Client: The target is a Planctomycetaceae thioredoxin: MSTSTQSAVLTLEDATFDVQVRQSKQPVLVDVWATWCPPCRILGPTIDALAEDFAGRAVIGKLDADQAPQTVSALGVSALPTVLIFQDGEVVKRLVGVHSKEAYTAVLDQLLD

The starting antibody Fv, numbered sequentially along each chain, is: VH: EVKLHQSGAELVNPGASVKISCKAPGYLLLYSATEWVKQRPGHGLEWIGEIFPGNGKTNYNEKFKDKATFTADTSSNTAYMQLSSLTSDDSAVYYCAKLVHQYWGQGTTVTVSS VL: DIELTQSPSSMYASLGERVTITCKASQDISDFLNWFQQKPGKSPKTLIYHTDNLQDGVPSRFSGSGSGQDYSLIISSLEFEDMGIYYCLQDKNFPKTFGGGTKLELK

Backbone model:
């Protein structure tokens, strides 16, 4: 069995977004980012840690704004990074910029309550 | 206090074009959209659209797609809106904003002479 | 396009009075509703973002509430400096759309 060199973070794309996020039975945290966005890379370790902490309880994914332009536009994202948290197919929280791991954890914990 | 600085007022002839600038202090311009808003007396506020300077992506309100053109110059931290084929209906105050950061420009008054 | 209907379009209120301004969306906007104040001759100023988050530097007498299609801005005790025009804005979907505004005047 191989251990991925990647974290448990799901890579989201335009083609699969509806199935992986909108139809998910678990809460989904989506990190909207781009390769040219240095603050987005600062958030990376936090996203990796959340994927570990919430494995099996929430889906943690990343959406590249350059590779998924249709989804990013449909979500109305006007800043990077932006974290969107979904429950039952709907966005319930939008966090613009870099926040602490505790801020994201608090939202996910409340939804799993 | 003003967080974005816009170019000065414009008095122009019908049919002309104007280009309004919006300078952000510092680094924020690249990672958030610059949004443009029109205000005429008695008409409230209308969102014209936005440009994301980092990749040049634009989102236009359909009402303004043939009127406004957005560009950005990342080296000068400045976004631009060009208004073309001006008529009296285009006389307004135009704001730039970074709404996600709660920043607004001071406004640019455009007056189209008759 | 999502239409926002503000009520009332104008109102008079006394100093110290509790003021409530409403914004109704034509469809569910999932709390993506923001409030702005504009004083005569000035740029709009953000008061509340994402329904109920008070912007830094805004007095605590301002608050927001709502969900789904129905949202409110509340001024708990009106001050002289609160006169002006108030706008709501939805940023759930493009195009972003503003309400028609509410002019608040001293009685």
């Amino acid at each position: 069995m191989s251990t991925s060199t990647q974290s448990a973070v799901l890579t989201l794309e335009d083609a699969t977004f509806d199935v992986q996020v909108r139809q998910s039975k678990q809460p989904v945290l989506v990190d909207v980012w781009a390769t040219w966005c240095p603050p987005c890379r600062i958030l990376g370790p936090t996203i990796d840690a959340l994927a570990e902490d919430f494995a099996g309880r929430a889906v943690i994914g990343k959406l590249d704004a350059d590779q998924a332009p249709q989804t990013v536009s449909a979500l109305g994202v006007s800043a990077l990074p932006t974290v969107l948290i979904f429950q039952d197919g709907e966005v319930v929280k939008r966090l613009v910029g870099v926040h602490s791991k505790e801020a994201y954890t608090a939202v996910l914990d409340q939804l799993l309550d | 206090e003003v967080k974005l600085h816009q170019s000065g007022a414009e008095l122009v002839n019908p049919g002309a074009s104007v280009k309004i600038s919006c300078k952000a202090p510092g680094y924020l311009l690249l990672y958030s959209a610059t949004e443009w808003v029109k205000q005429r007396p008695g008409h409230g506020l209308e969102w014209i659209g936005e440009i994301f300077p980092g990749n040049g992506k634009t989102n236009y309100n359909e009402k303004f797609k043939d009127k406004a053109t957005f560009t950005a110059d990342t080296s000068s931290n400045t976004a631009y809106m060009q208004l073309s084929s001006l008529t009296s209906d285009d006389s307004a105050v135009y704001y730039c904003a970074k709404l996600v950061h709660q920043y607004w420009g001071q406004g640019t008054t455009v007056t189209v002479s008759s | 396009d999502i239409e926002l209907t503000q009520s009332p379009s104008s109102m008079y209120a006394s100093l110290g009075e509790r003021v409530t301004i409403t914004c109704k969306a034509s469809q569910d906007i999932s709390d993506f509703l923001n409030w702005f104040q504009q004083k005569p001759g000035k740029s709009p100023k953000t008061l509340i973002y994402h329904t109920d988050n008070l912007q830094d530097g805004v007095p605590s007498r301002f608050s927001g509430s709502g969900s789904g299609q129905d949202y409110s801005l509340i001024i708990s005790s009106l001050e002289f400096e609160d006169m002006g025009i108030y706008y709501c804005l939805q940023d759930k979907n493009f195009p972003k759309t503003f309400g028609g505004g509410t002019k608040l005047e001293l009685k």

Consultant: Every structure and outcome here comes from computation, not from measured binding.

Client: The first step is VH V100I, in CDR-H3. What happens?

Consultant: It is predicted to be deleterious. Val100 rests against the target's Ala79 and Val96, but with isoleucine the model cannot place the antibody reliably. There may be little room for an extra carbon.

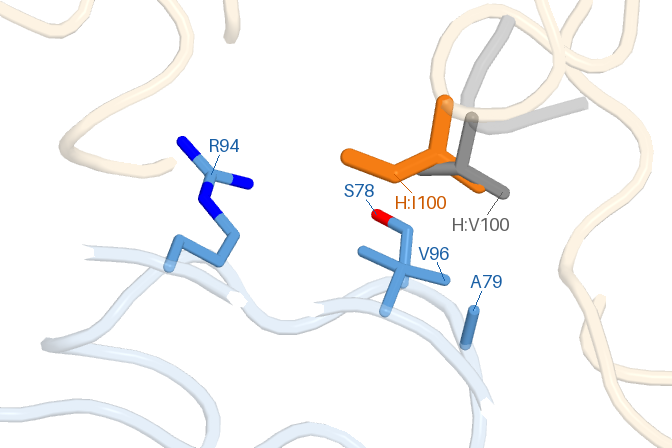
VH V100I near target Ala79 and Val96, with the old side chain gray, the new one orange and target residues blue. Each close-up shows one of several predicted models, with close polar atoms joined by dashes; only those that persist from model to model count as bonds in the text.

Client: What about VL S30I, in CDR-L1?

Consultant: That swap is predicted to be neutral, so Ser30 stays. Serine grazes the target's Glu90 and Val91, while isoleucine settles against Val91. Small gains appear elsewhere too, without adding up to an advantage.

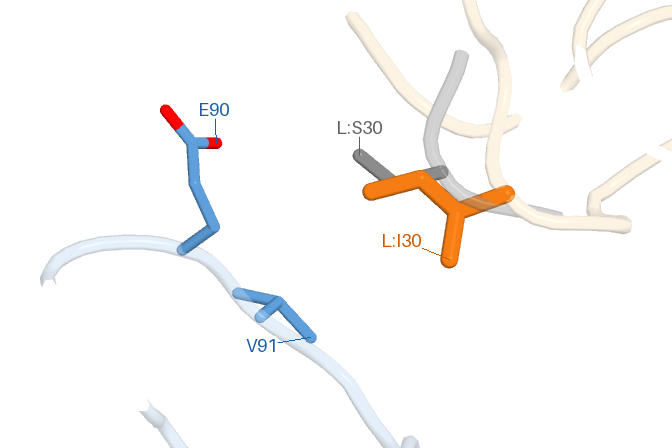
VL S30I beside target Glu90 and Val91.

Client: And VH G54F, in CDR-H2?

Consultant: It is expected to hurt. Gly54 just brushes the target's Trp36, and phenylalanine leaves the binding geometry uncertain. The ring may not fit, or the loop may need glycine's backbone freedom.

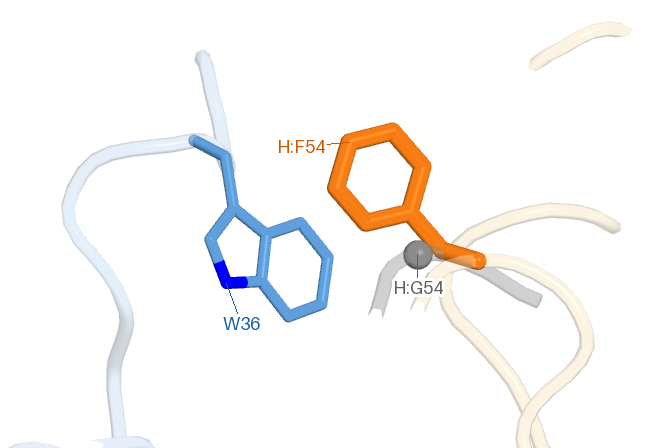
VH G54F next to target Trp36.

Client: How does VL F94Y, in CDR-L3, fare?

Consultant: This variant is far less likely to bind, by the model. Phe94 lies against the target's Gly76, and tyrosine yields no dependable arrangement. Perhaps the added hydroxyl has neither space nor a partner there.

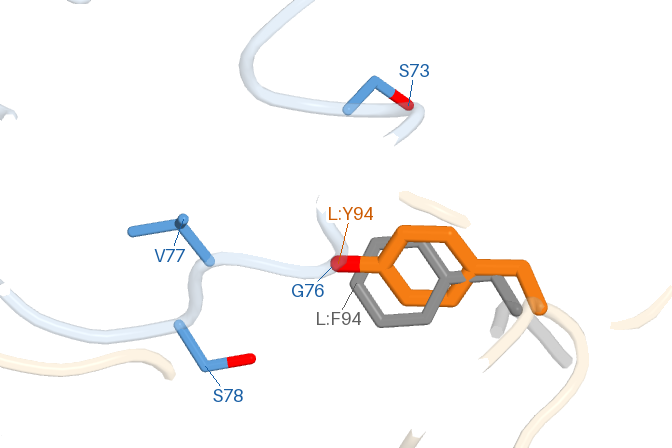
VL F94Y, laid onto the parent's pose, with target Ser73, Gly76, Val77 and Ser78.

Client: And VL F94K?

Consultant: Expect a weaker binder, again without a trustworthy pose. A glycine leaves the target's backbone exposed, and a flat ring plausibly covers it better than a flexible, charged chain.

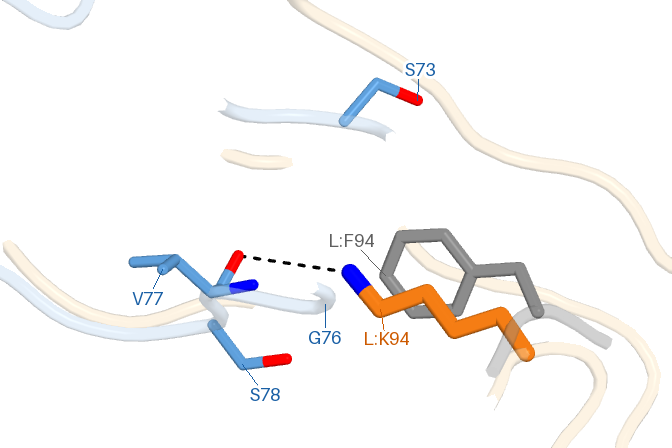
VL F94K with target Ser73, Gly76, Val77 and Ser78.

Client: What does VL F32Y, in CDR-L1, do?

Consultant: It is expected to reduce affinity. Phe32 leans on the target's Val91 and Arg94. Burying a hydroxyl there could be costly, though the tyrosine variant's placement is too uncertain to show why.

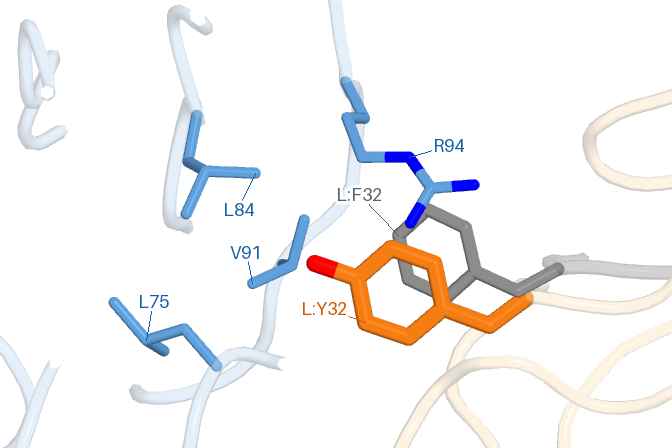
VL F32Y among target Leu75, Leu84, Val91 and Arg94.

Client: Next is VH V100H.

Consultant: The prediction is deleterious, with no convincing pose. Histidine and isoleucine differ in polarity but both exceed valine in size, which suggests limited space by the target's Ala79 and Val96. The starting design remains the parent.

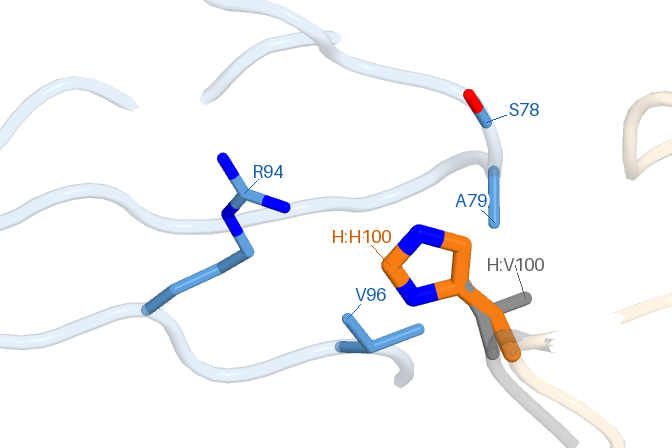
VH V100H near target Ala79 and Val96.

Client: What about VH F52M, in CDR-H2?

Consultant: It is expected to be a much stronger binder, and becomes the parent. Phe52 touches the target's Ser78, Ala79 and Leu80, whereas Met52 keeps Ala79 and reaches Trp36. VL Phe94 also gains contact with target Ser73. Methionine's flexible, nonpolar chain probably follows this surface better than a rigid ring.

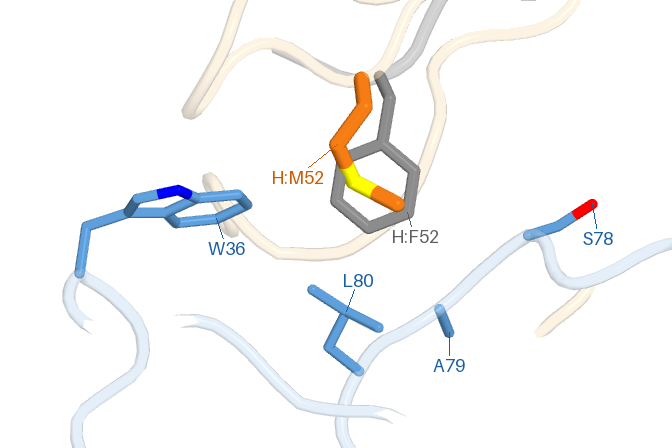
VH F52M with target Trp36, Ser78, Ala79 and Leu80.

Client: And VL K96R, in CDR-L3?

Consultant: The model expects it to help, so it is carried forward. Lys96 hydrogen-bonds to the target's Ser78. Arginine keeps that bond and adds one to the backbone of Gly76. Its broader set of donors seems to outweigh sitting near the target's Arg94, which is also positive.

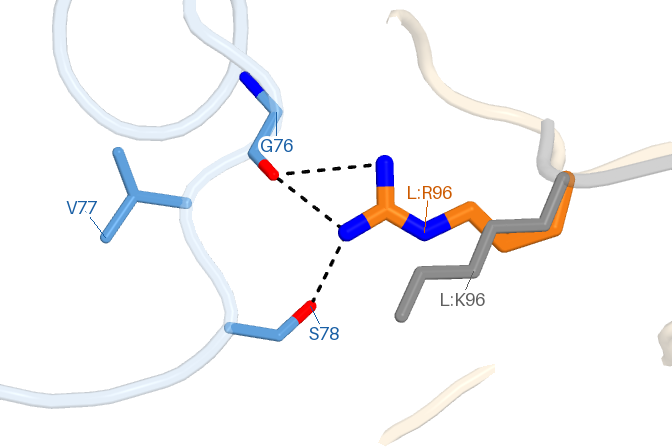
VL K96R with target Gly76, Val77 and Ser78.

Client: How does VL F94K do on this parent?

Consultant: It is expected to hurt. Phe94 covers the target's Ser73 and Gly76. Lysine keeps Gly76 and hydrogen-bonds to the backbone of Val77, but gives up Ser73, as does VH Lys57. Together with the tyrosine result, this suggests the spot prefers a wholly nonpolar ring.

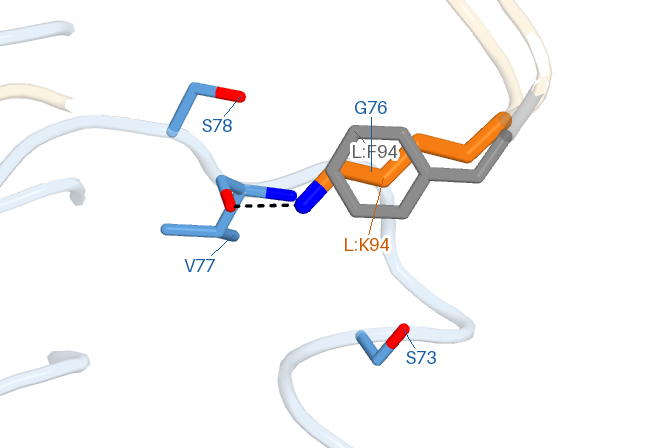
VL F94K beside target Ser73, Gly76, Val77 and Ser78.

Client: The next step pairs VH K57H, in CDR-H2, with VL D91N, in CDR-L3.

Consultant: Together they are predicted to be beneficial, and both join the parent. VH position 57 trades a hydrogen bond to the target's Ser73 for contact with Pro69. VL Asn91 keeps the backbone hydrogen bond to target Arg94 and replaces the salt bridge with a neutral hydrogen bond. Neither swap appears alone, so neither can take the credit.

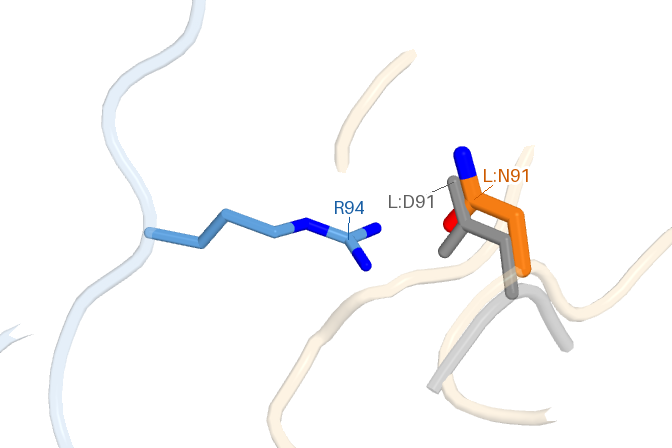
VL D91N beside target Arg94.

Client: What about VH A33H, in CDR-H1?

Consultant: Predicted affinity falls sharply. Ala33 sits against the target's Ser78, with a hydrogen bond between their backbones. Histidine keeps this and adds bonds to Ser78 and the Val77 backbone. However, VH Glu50 loses its bond to Ser78, VH Tyr31 leaves target Leu80, and VH Met52 leaves target Ala79. Despite some new contacts nearby, the bulky ring appears to unsettle its neighbors.

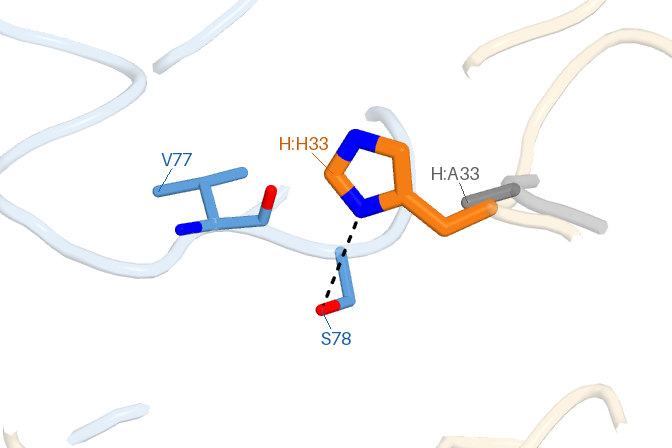
VH A33H with target Val77 and Ser78.

Client: And next door, VH S32V?

Consultant: No real change is predicted, and Ser32 is kept. Both side chains only skim the target's Ser78 and Ala79. VH Tyr31 loses target Trp36 and VH Met52 loses target Ala79, at no evident cost.

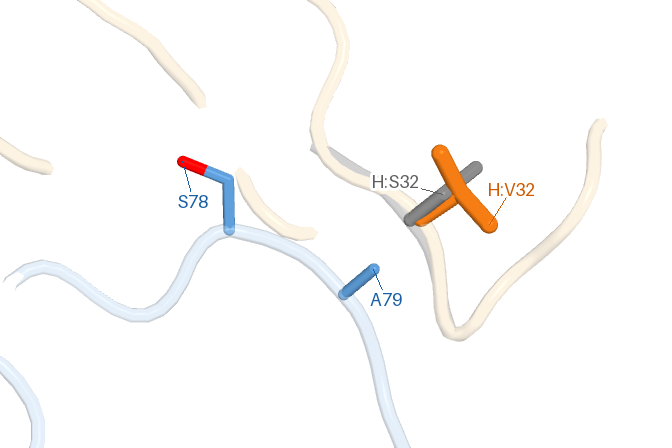
VH S32V near target Ser78 and Ala79.

Client: What does VL S30R do?

Consultant: It is predicted to be neutral, so the parent stands. Serine hardly reaches the target's Val91, while arginine hydrogen-bonds to its backbone. As with isoleucine, the extra contact brings little, perhaps because this position lies at the rim.

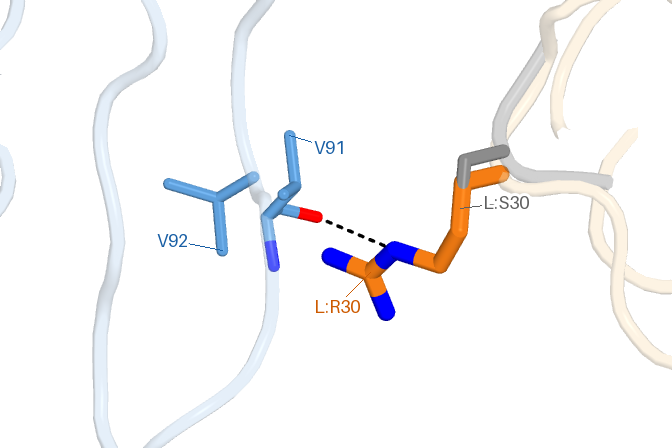
VL S30R near target Val91 and Val92.

Client: And VH G54A?

Consultant: By the model, it is less likely to bind. Alanine meets the target's Trp36 more fully than glycine, but VH Met52 loses Trp36 and VH Tyr31 loses target Leu80. Since phenylalanine is also predicted to hurt, this loop seems to favor having no side chain here.

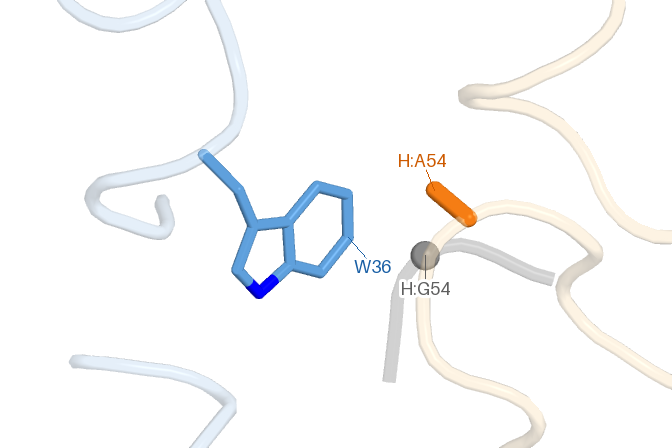
VH G54A next to target Trp36.

Client: Which design comes out best overall?

Consultant: The one carrying VH F52M and K57H with VL D91N and K96R. It is expected to bind much more strongly than the start, and its modelled interface is confident: VH: EVKLHQSGAELVNPGASVKISCKAPGYLLLYSATEWVKQRPGHGLEWIGEIMPGNGHTNYNEKFKDKATFTADTSSNTAYMQLSSLTSDDSAVYYCAKLVHQYWGQGTTVTVSS VL: DIELTQSPSSMYASLGERVTITCKASQDISDFLNWFQQKPGKSPKTLIYHTDNLQDGVPSRFSGSGSGQDYSLIISSLEFEDMGIYYCLQNKNFPRTFGGGTKLELK

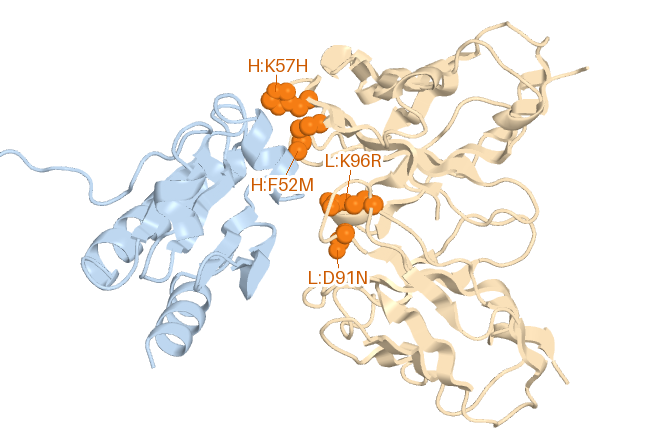
The whole final complex, with the target pale blue, the binder pale orange and side chains that differ from the start as orange spheres.

Client: So what does this target want from a binder?

Consultant: The predictions favor close cover of its loops. VH Tyr31 spans target Trp36 through Pro39 and pairs with the Leu80 backbone. Beside it, flexible, nonpolar VH Met52 bridges target Trp36 and Ala79, while VH Asn55 hydrogen-bonds to target Asp66 and VH Asn59 to target Ser73.

The target's Ser78 is a polar hub, met by VH Glu50, the VH Ala33 backbone and VL Arg96, which also reaches the Gly76 backbone. Plain phenylalanine rings are favored at VL 94, over target Ser73 and Gly76, and at VL 32, against target Arg94. VL Asn91 on that arginine and VH His57 on target Pro69 are supported only as a pair.

The predictions argue against enlarging VH Ala33, Gly54 or Val100, adding a hydroxyl to either phenylalanine, or putting lysine at VL 94. VL 30 and VH 32 tolerate the swaps tried but gain nothing. An added contact is no guarantee of a predicted gain, especially when it displaces its neighbors.